The starting design is a 90-residue helical minibinder set against the plasmid partitioning protein RepB from Phyllobacteriaceae, or possibly just one domain of it. Every structure and binding effect described here is a prediction, and nothing has been measured.

Target: MNRLRLEYATEGFLNAMRREQQKQSPADPVPIRSLHEYSPAHRSALMRAVGAAIKLTRPENDNAFEEWSEKRSVNET

Starting design: SALFNFIKSIAEKAGNDELLAAIEKYENSGKEKDAQELINLLKSQIAEKEDILENDKSSPSDKADAAIANVLITFILVLIDPYVAAKRAQ

In silico complex, binder last:
């Protein structure tokens, strides 16, 4: 995966989490930093994890999605 | 605090009872030992998920579960590390 695309996706994840945190506790925000404000180790860990999640969207992983969806539906019933 | 409420919510929604318990333990005690145990658990769980993702014998469903869990666990670690570092500096 292109590094710039991964940085963009990781920043998007952080933005989504910031919005979710603000919904949960609007008067007492948790500091969720921009990607470049994290240490190199934290940036690398976030990007590696987000990258692994993005790989789930590849067509070769459609079977994994179907199996995961079936398990999730059973657990919810 | 808002930090602990948020990371507990993430662990709870992920069904990660072991992590939720470790978060609550540190939240209630404030002790350095409990902070280090939480960080060690987070790192251990990340390593477990990464091993699943890199193992060719893991099922596609197990890899999907591992990838999803790994994002959430990593995010909790990234949030709690600066908090613990700040407490250690006081």

Binder helix 4 makes most of the contact, laying I68, V71, T74, F75 and V78 along a largely nonpolar surface that includes the target's F13, M17, L46, L56 and W68. From helix 1, the binder's L3 rests on target V30, and its F6 lies against target E20 and Q21. Helix 3 supplies E50, which forms a salt bridge with target R48. Each mutant is built on the best design so far, the incumbent, and compared with it.

The first mutant carries D81E, in binder helix 4, where the aspartate both hydrogen-bonds to target H42 and lies against it. This replacement is expected to help, and the mutant becomes the incumbent. E81 keeps the hydrogen bond but gives up the close packing. Since the charge is unchanged, the extra methylene may simply let the carboxylate meet the histidine at a more comfortable distance.

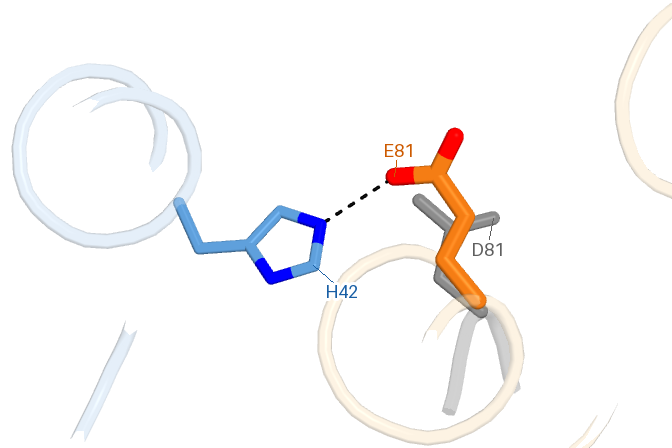
D81E beside target H42, with the old side chain in gray, the new one in orange and target residues in blue. Only one of the repeated predictions is pictured each time, with dashes for its possible hydrogen bonds; the text goes by what most predictions agree on, which may be fewer bonds.

Next come L53I and P60A. The binder's L53, in helix 3, only grazes target A52, while its P60, in helix 4, rests against target A64 and E67. The pair is favored by the calculation, and both are carried forward. I53 still just brushes A52, and the binder's A60 keeps the packing with target A64 but not with E67. These contacts do not explain the gain, and neither replacement can be credited alone.

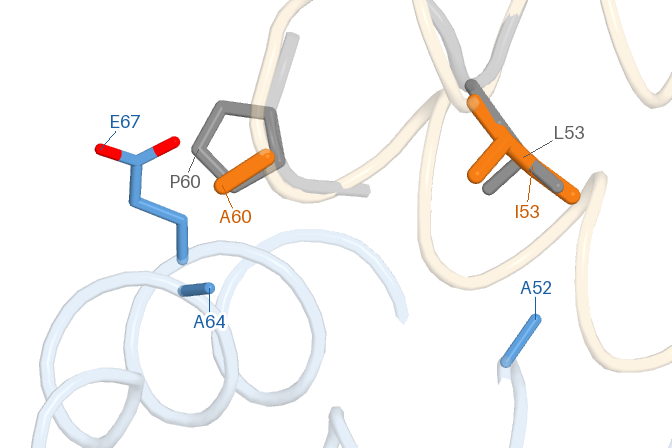
P60A and L53I, shown with target A52, A64 and E67.

Three replacements then arrive together: L3F, V71P and P82E. Binder L3 touches target V30, and in helix 4, V71 sits against target F13 and A49 and P82 against target H42. The mutant is superior by the score, so all three join the incumbent. F3 stays on V30, P71 adds target V50 to the valine's partners, and E82 lies along target R33 and Y38, forming a salt bridge with the arginine. Elsewhere, binder F6 gains target I32, binder L72 gains target F13 and M17, and binder T74 loses target A49. The new charge pair is an attractive explanation, though this mutant cannot separate it from the other changes.

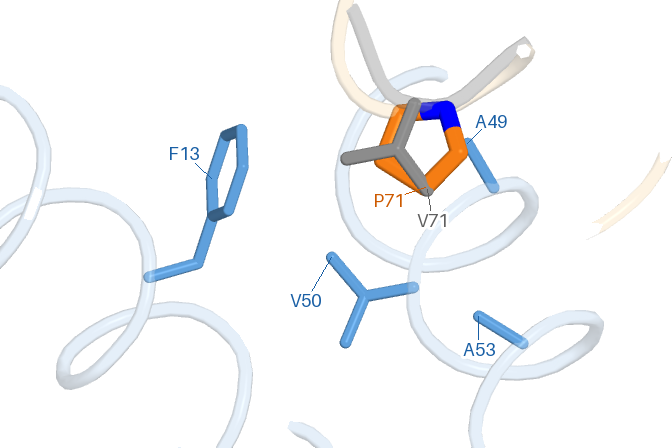
V71P among target F13, A49, V50 and A53.

I7T, D51E and K63R alter binder helices 1, 3 and 4, respectively, at positions with no lasting contact with the target. The combination is predicted to be neutral and is not kept. The new side chains find no steady partners either, which probably explains the indifference. Binder F6 does reach target M17, without evident benefit.

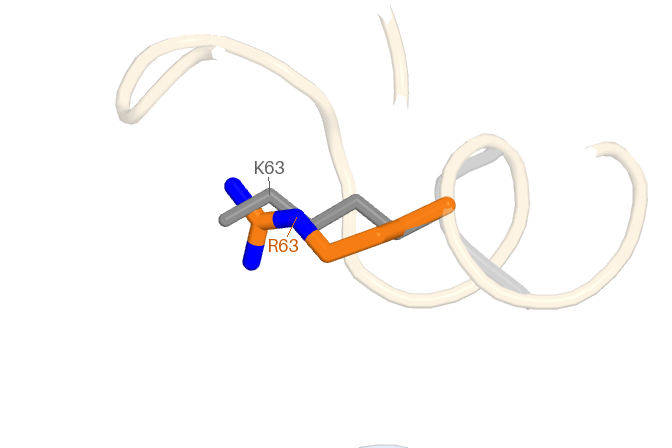
K63R, with no target residue near enough to draw.

Another mutant combines K63R, L72G and A85E, all in binder helix 4. Of the old residues only L72 engages the target, at F13 and M17. The calculation has no real preference, and the incumbent stays. G72 merely skims F13, binder P71 slips off target V50, and R63 and E85 make no stable contact. Removing a leucine from a nonpolar surface might seem costly, so the result suggests that this one is peripheral.

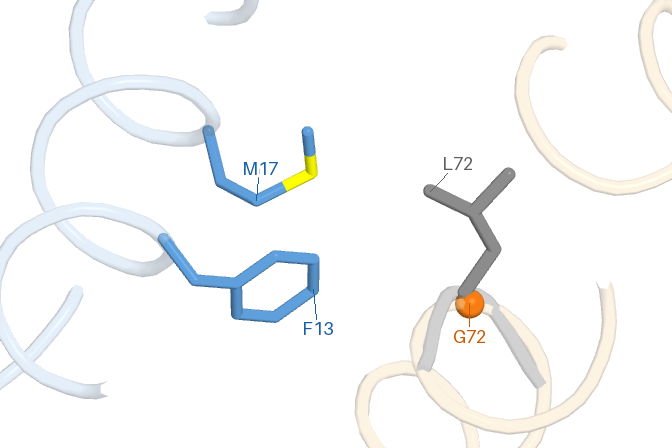
L72G next to target F13 and M17.

P71V, E81D and E82L are tried as a set. In the incumbent, P71 contacts target F13, A49 and V50, E81 hydrogen-bonds to target H42, and E82 lies against target R33 and Y38 while pairing with the arginine's charge. The mutant is strongly disfavored by the calculation and is discarded. V71 retains the proline's partners, D81 bonds to and rests on H42, and L82 touches R33, Y38 and H42. Packing is thus plentiful, but the salt bridge is gone. That loss is a likely cause, perhaps compounded by undoing the helpful D81E.

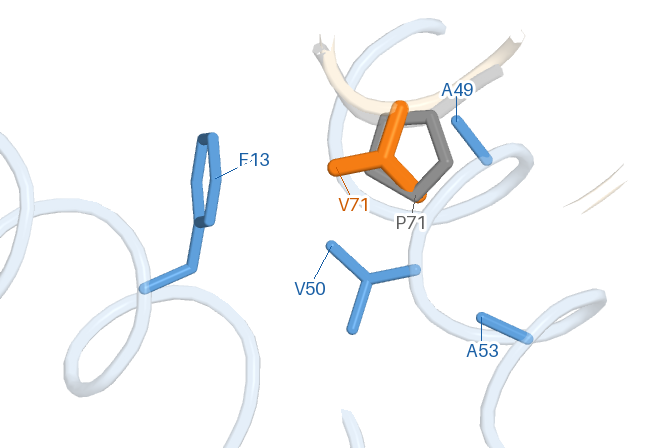
P71V, shown with target F13, A49, V50 and A53.

K63R and L72G return, now with D65K. Binder K63 has no steady partner, D65 hydrogen-bonds to target W68, and L72 leans on target F13 and M17. Together they are expected neither to help nor to hurt, and they are not adopted. None of the new residues holds a contact with the target. A lysine cannot accept a hydrogen bond from tryptophan as aspartate does, so that bond appears dispensable, at least in this combination.

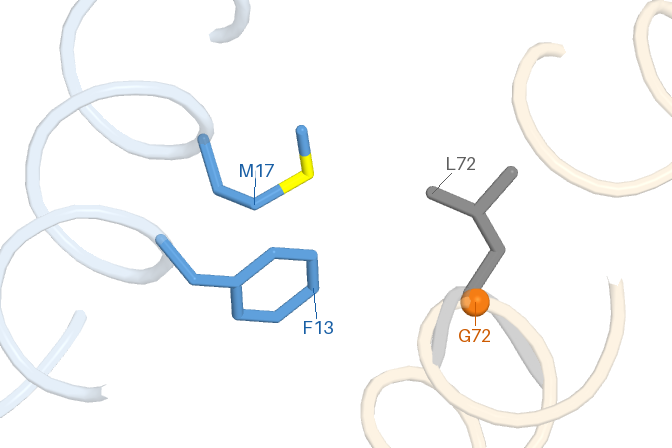
L72G, drawn with target F13 and M17.

The next mutant pairs P71V with A85E, changing the binder proline that sits against target F13, A49 and V50 and an alanine with no regular partner. It is about level with the incumbent by the score, and the incumbent is retained. V71 meets the same target residues as the proline, while E85 finds none. Binder T74 regains target A49, but binder A67 loses target L56 and binder L72 loses target M17. Either compact nonpolar residue seems to suit position 71, which points to positions 81 and 82 for the earlier large drop.

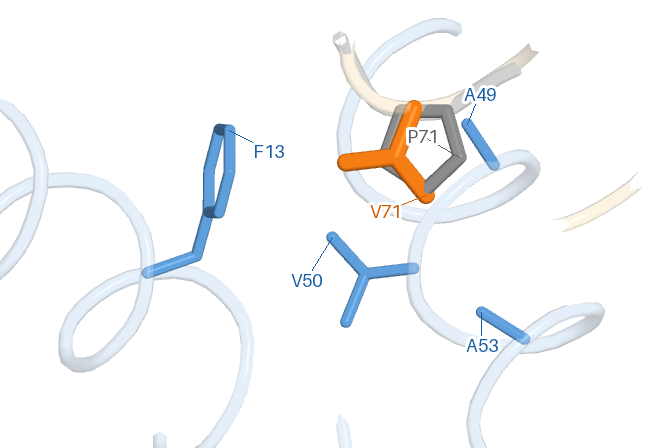
P71V against target F13, A49, V50 and A53.

K63R is then tested alone, at a helix 4 lysine that makes no persistent contact with the target. The replacement is predicted to be neutral and is left behind. The arginine is equally unengaged, and exchanging one positive side chain for another here presumably changes little that the target can sense.

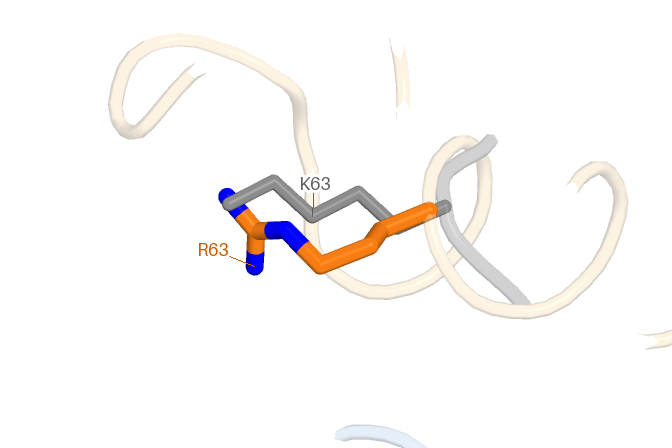
K63R, with no target residue within drawing range.

N70I and E82Y follow in binder helix 4. N70 only brushes target A49, whereas E82 lies on target Y38 and forms the salt bridge with target R33. This mutant is far inferior by the score and is set aside. I70 now sits firmly against A49, but Y82 keeps only a packing contact with R33. Binder P71 and L72 also lose target V50 and M17, respectively. As with leucine, an uncharged residue at 82 accompanies a large drop, suggesting that touching the arginine is no substitute for pairing with its charge. N70I could share the blame.

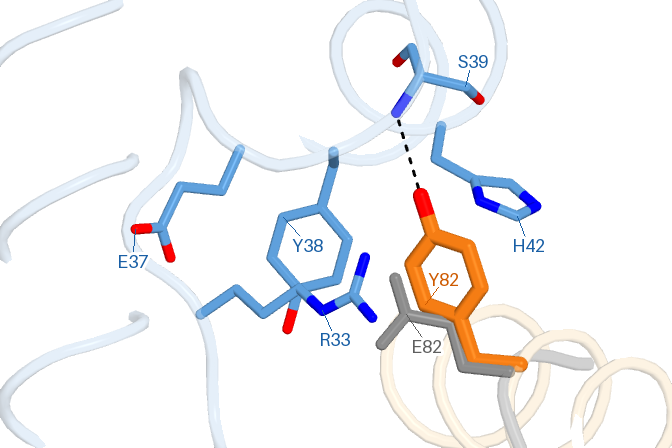
E82Y near target R33, E37, Y38, S39 and H42.

V78E is a single replacement of the helix 4 valine that nestles among target Y38, H42 and L46. It is predicted to be severely deleterious, and the valine stays. The modelled complex no longer settles into a trustworthy arrangement, so no new contacts can be read from it. Most likely the glutamate would bury a charge in a largely nonpolar pocket, paying to shed its water with little in return.

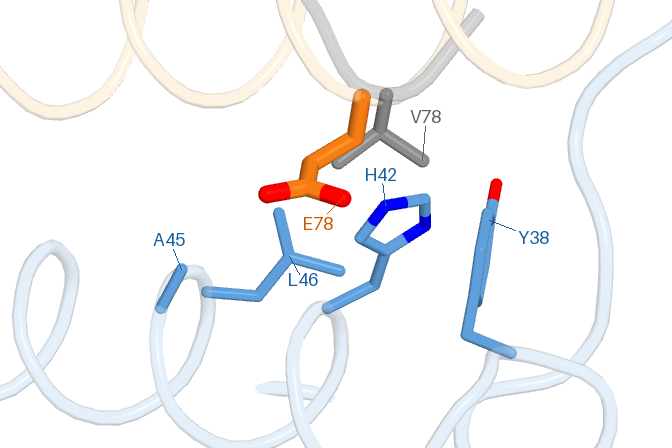
V78E amid target Y38, H42, A45 and L46.

N40D, K63R and P71V make up the next mutant. Binder N40, in helix 3, and K63 have no stable partners, while P71 rests on target F13, A49 and V50. The calculation neither favors nor disfavors the set, so the incumbent stands. D40 remains unengaged, R63 just grazes target L56, and V71 preserves the proline's contacts. This supports the view that position 71 has no special need for proline.

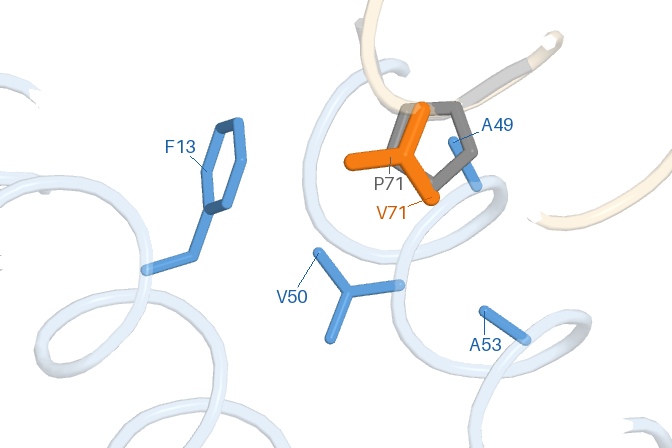
P71V with target F13, A49, V50 and A53 around it.

N5K and F6V in binder helix 1 are combined with E50K in helix 3. N5 lightly touches target Q24, F6 spreads over target E20, Q21 and I32, and E50 pairs with target R48. These replacements are expected to hurt badly, and none is kept. The binder's placement becomes too uncertain to assign contacts. Valine would probably cover much less surface than the phenylalanine ring, and K50 would face R48 with a like charge, but the shares of the three replacements cannot be separated.

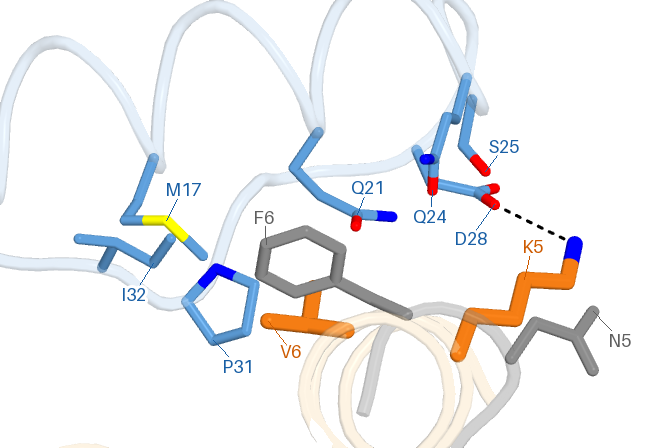
F6V and N5K near target M17, Q21, Q24, S25, D28, P31 and I32.

A14Q changes an alanine in binder helix 1 that has no sustained contact with the target. The predicted effect is negligible, and the alanine is retained. The glutamine also finds no partner, probably because the position lies outside the interface. Binder F6 reaches target M17, a contact that has appeared in both neutral and inferior mutants.

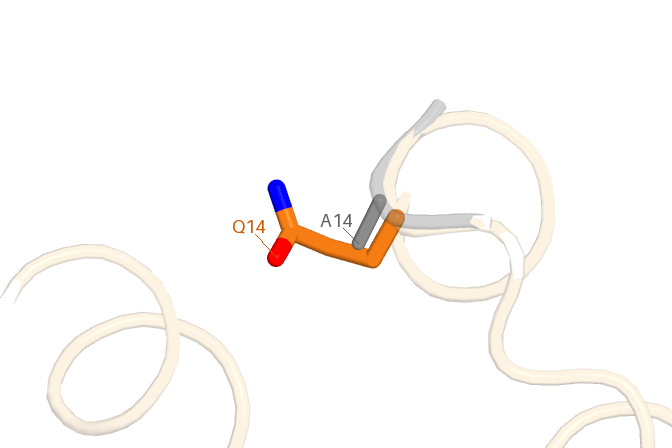
A14Q, with no target residue close enough to show.

L72G now appears by itself, removing the binder side chain that lies on target F13 and M17. By the score it roughly ties with the incumbent, which remains in place. G72 barely reaches F13 and binder P71 loses target V50, while binder F6 picks up target M17. In agreement with the earlier combinations, the leucine seems to add little to predicted binding despite its visible contacts.

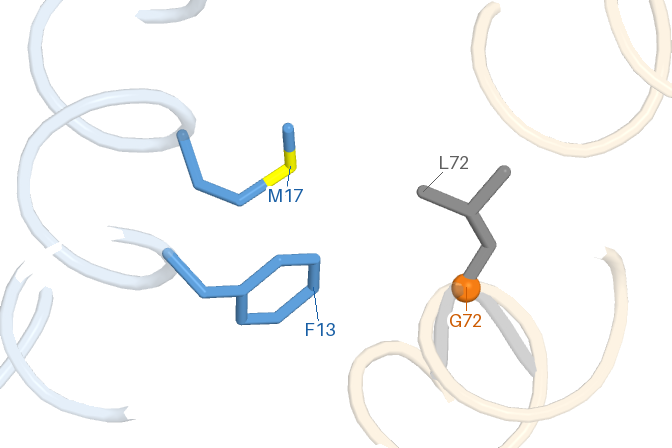
L72G alongside target F13 and M17.

F3I, E50K and E82A are made together. Binder F3 rests on target V30, E50 pairs with target R48, and E82 pairs with target R33 while lying against Y38. The calculation heavily disfavors this mutant, and it is dropped. No reliable docking geometry emerges. Both salt bridges are ruled out by the new side chains, a plausible cause given that other mutants altering E50 or E82 also fare badly, although F3I may contribute.

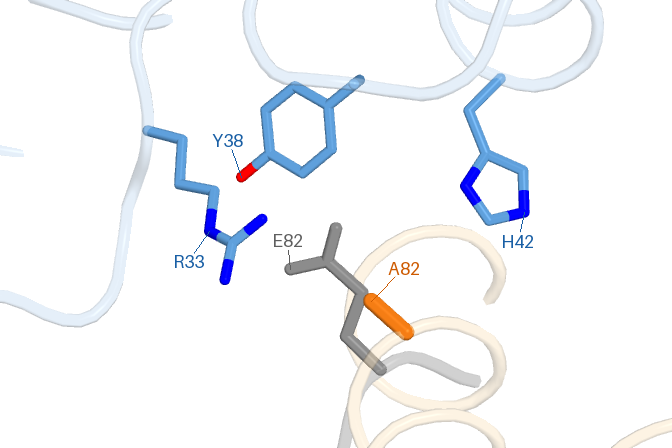
E82A beside target R33, Y38 and H42.

The best design overall is therefore the third mutant, carrying L3F, L53I, P60A, V71P, D81E and P82E. It is far superior to the starting design by the score, and its interface is predicted with confidence.

Final design: SAFFNFIKSIAEKAGNDELLAAIEKYENSGKEKDAQELINLLKSQIAEKEDIIENDKSSASDKADAAIANPLITFILVLIEEYVAAKRAQ

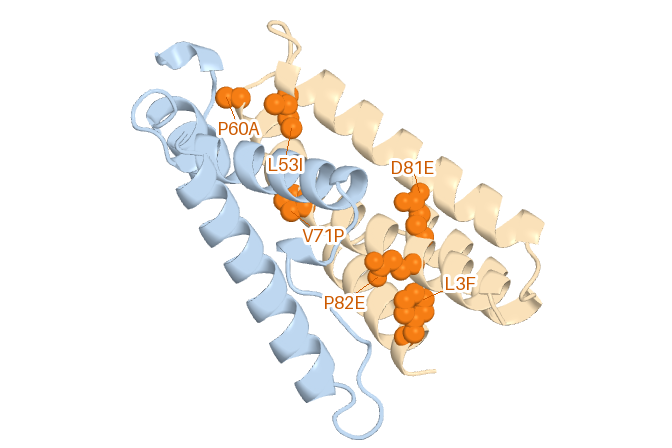
The whole final complex, with the target in pale blue, the binder in pale orange and side chains that differ from the start as orange spheres.

For this target, the predictions favor a binder helix with a nonpolar face and well-placed acids around it. Binder V78 belongs in the pocket of target Y38, H42 and L46, and position 71 takes a compact proline or valine against target F13, A49 and V50. Binder F75, on target F13, L14, M17, I32 and L46, and I68, on target L56 and W68, also look central, though neither is varied. In helix 1, the favored design places F3 on target V30 and F6 on target E20, Q21 and I32.

Among the acids, the calculation prefers glutamate to aspartate at binder position 81, facing target H42. It also appears to favor E82 opposite target R33 and E50 opposite target R48, although those two are only ever changed alongside other residues. Binder positions 14, 63 and 72 tolerate the replacements tried. The predictions argue most directly against putting an acid at 78, and more tentatively against removing the charge at 82, reversing it at 50 or shrinking the aromatic side chain at 6.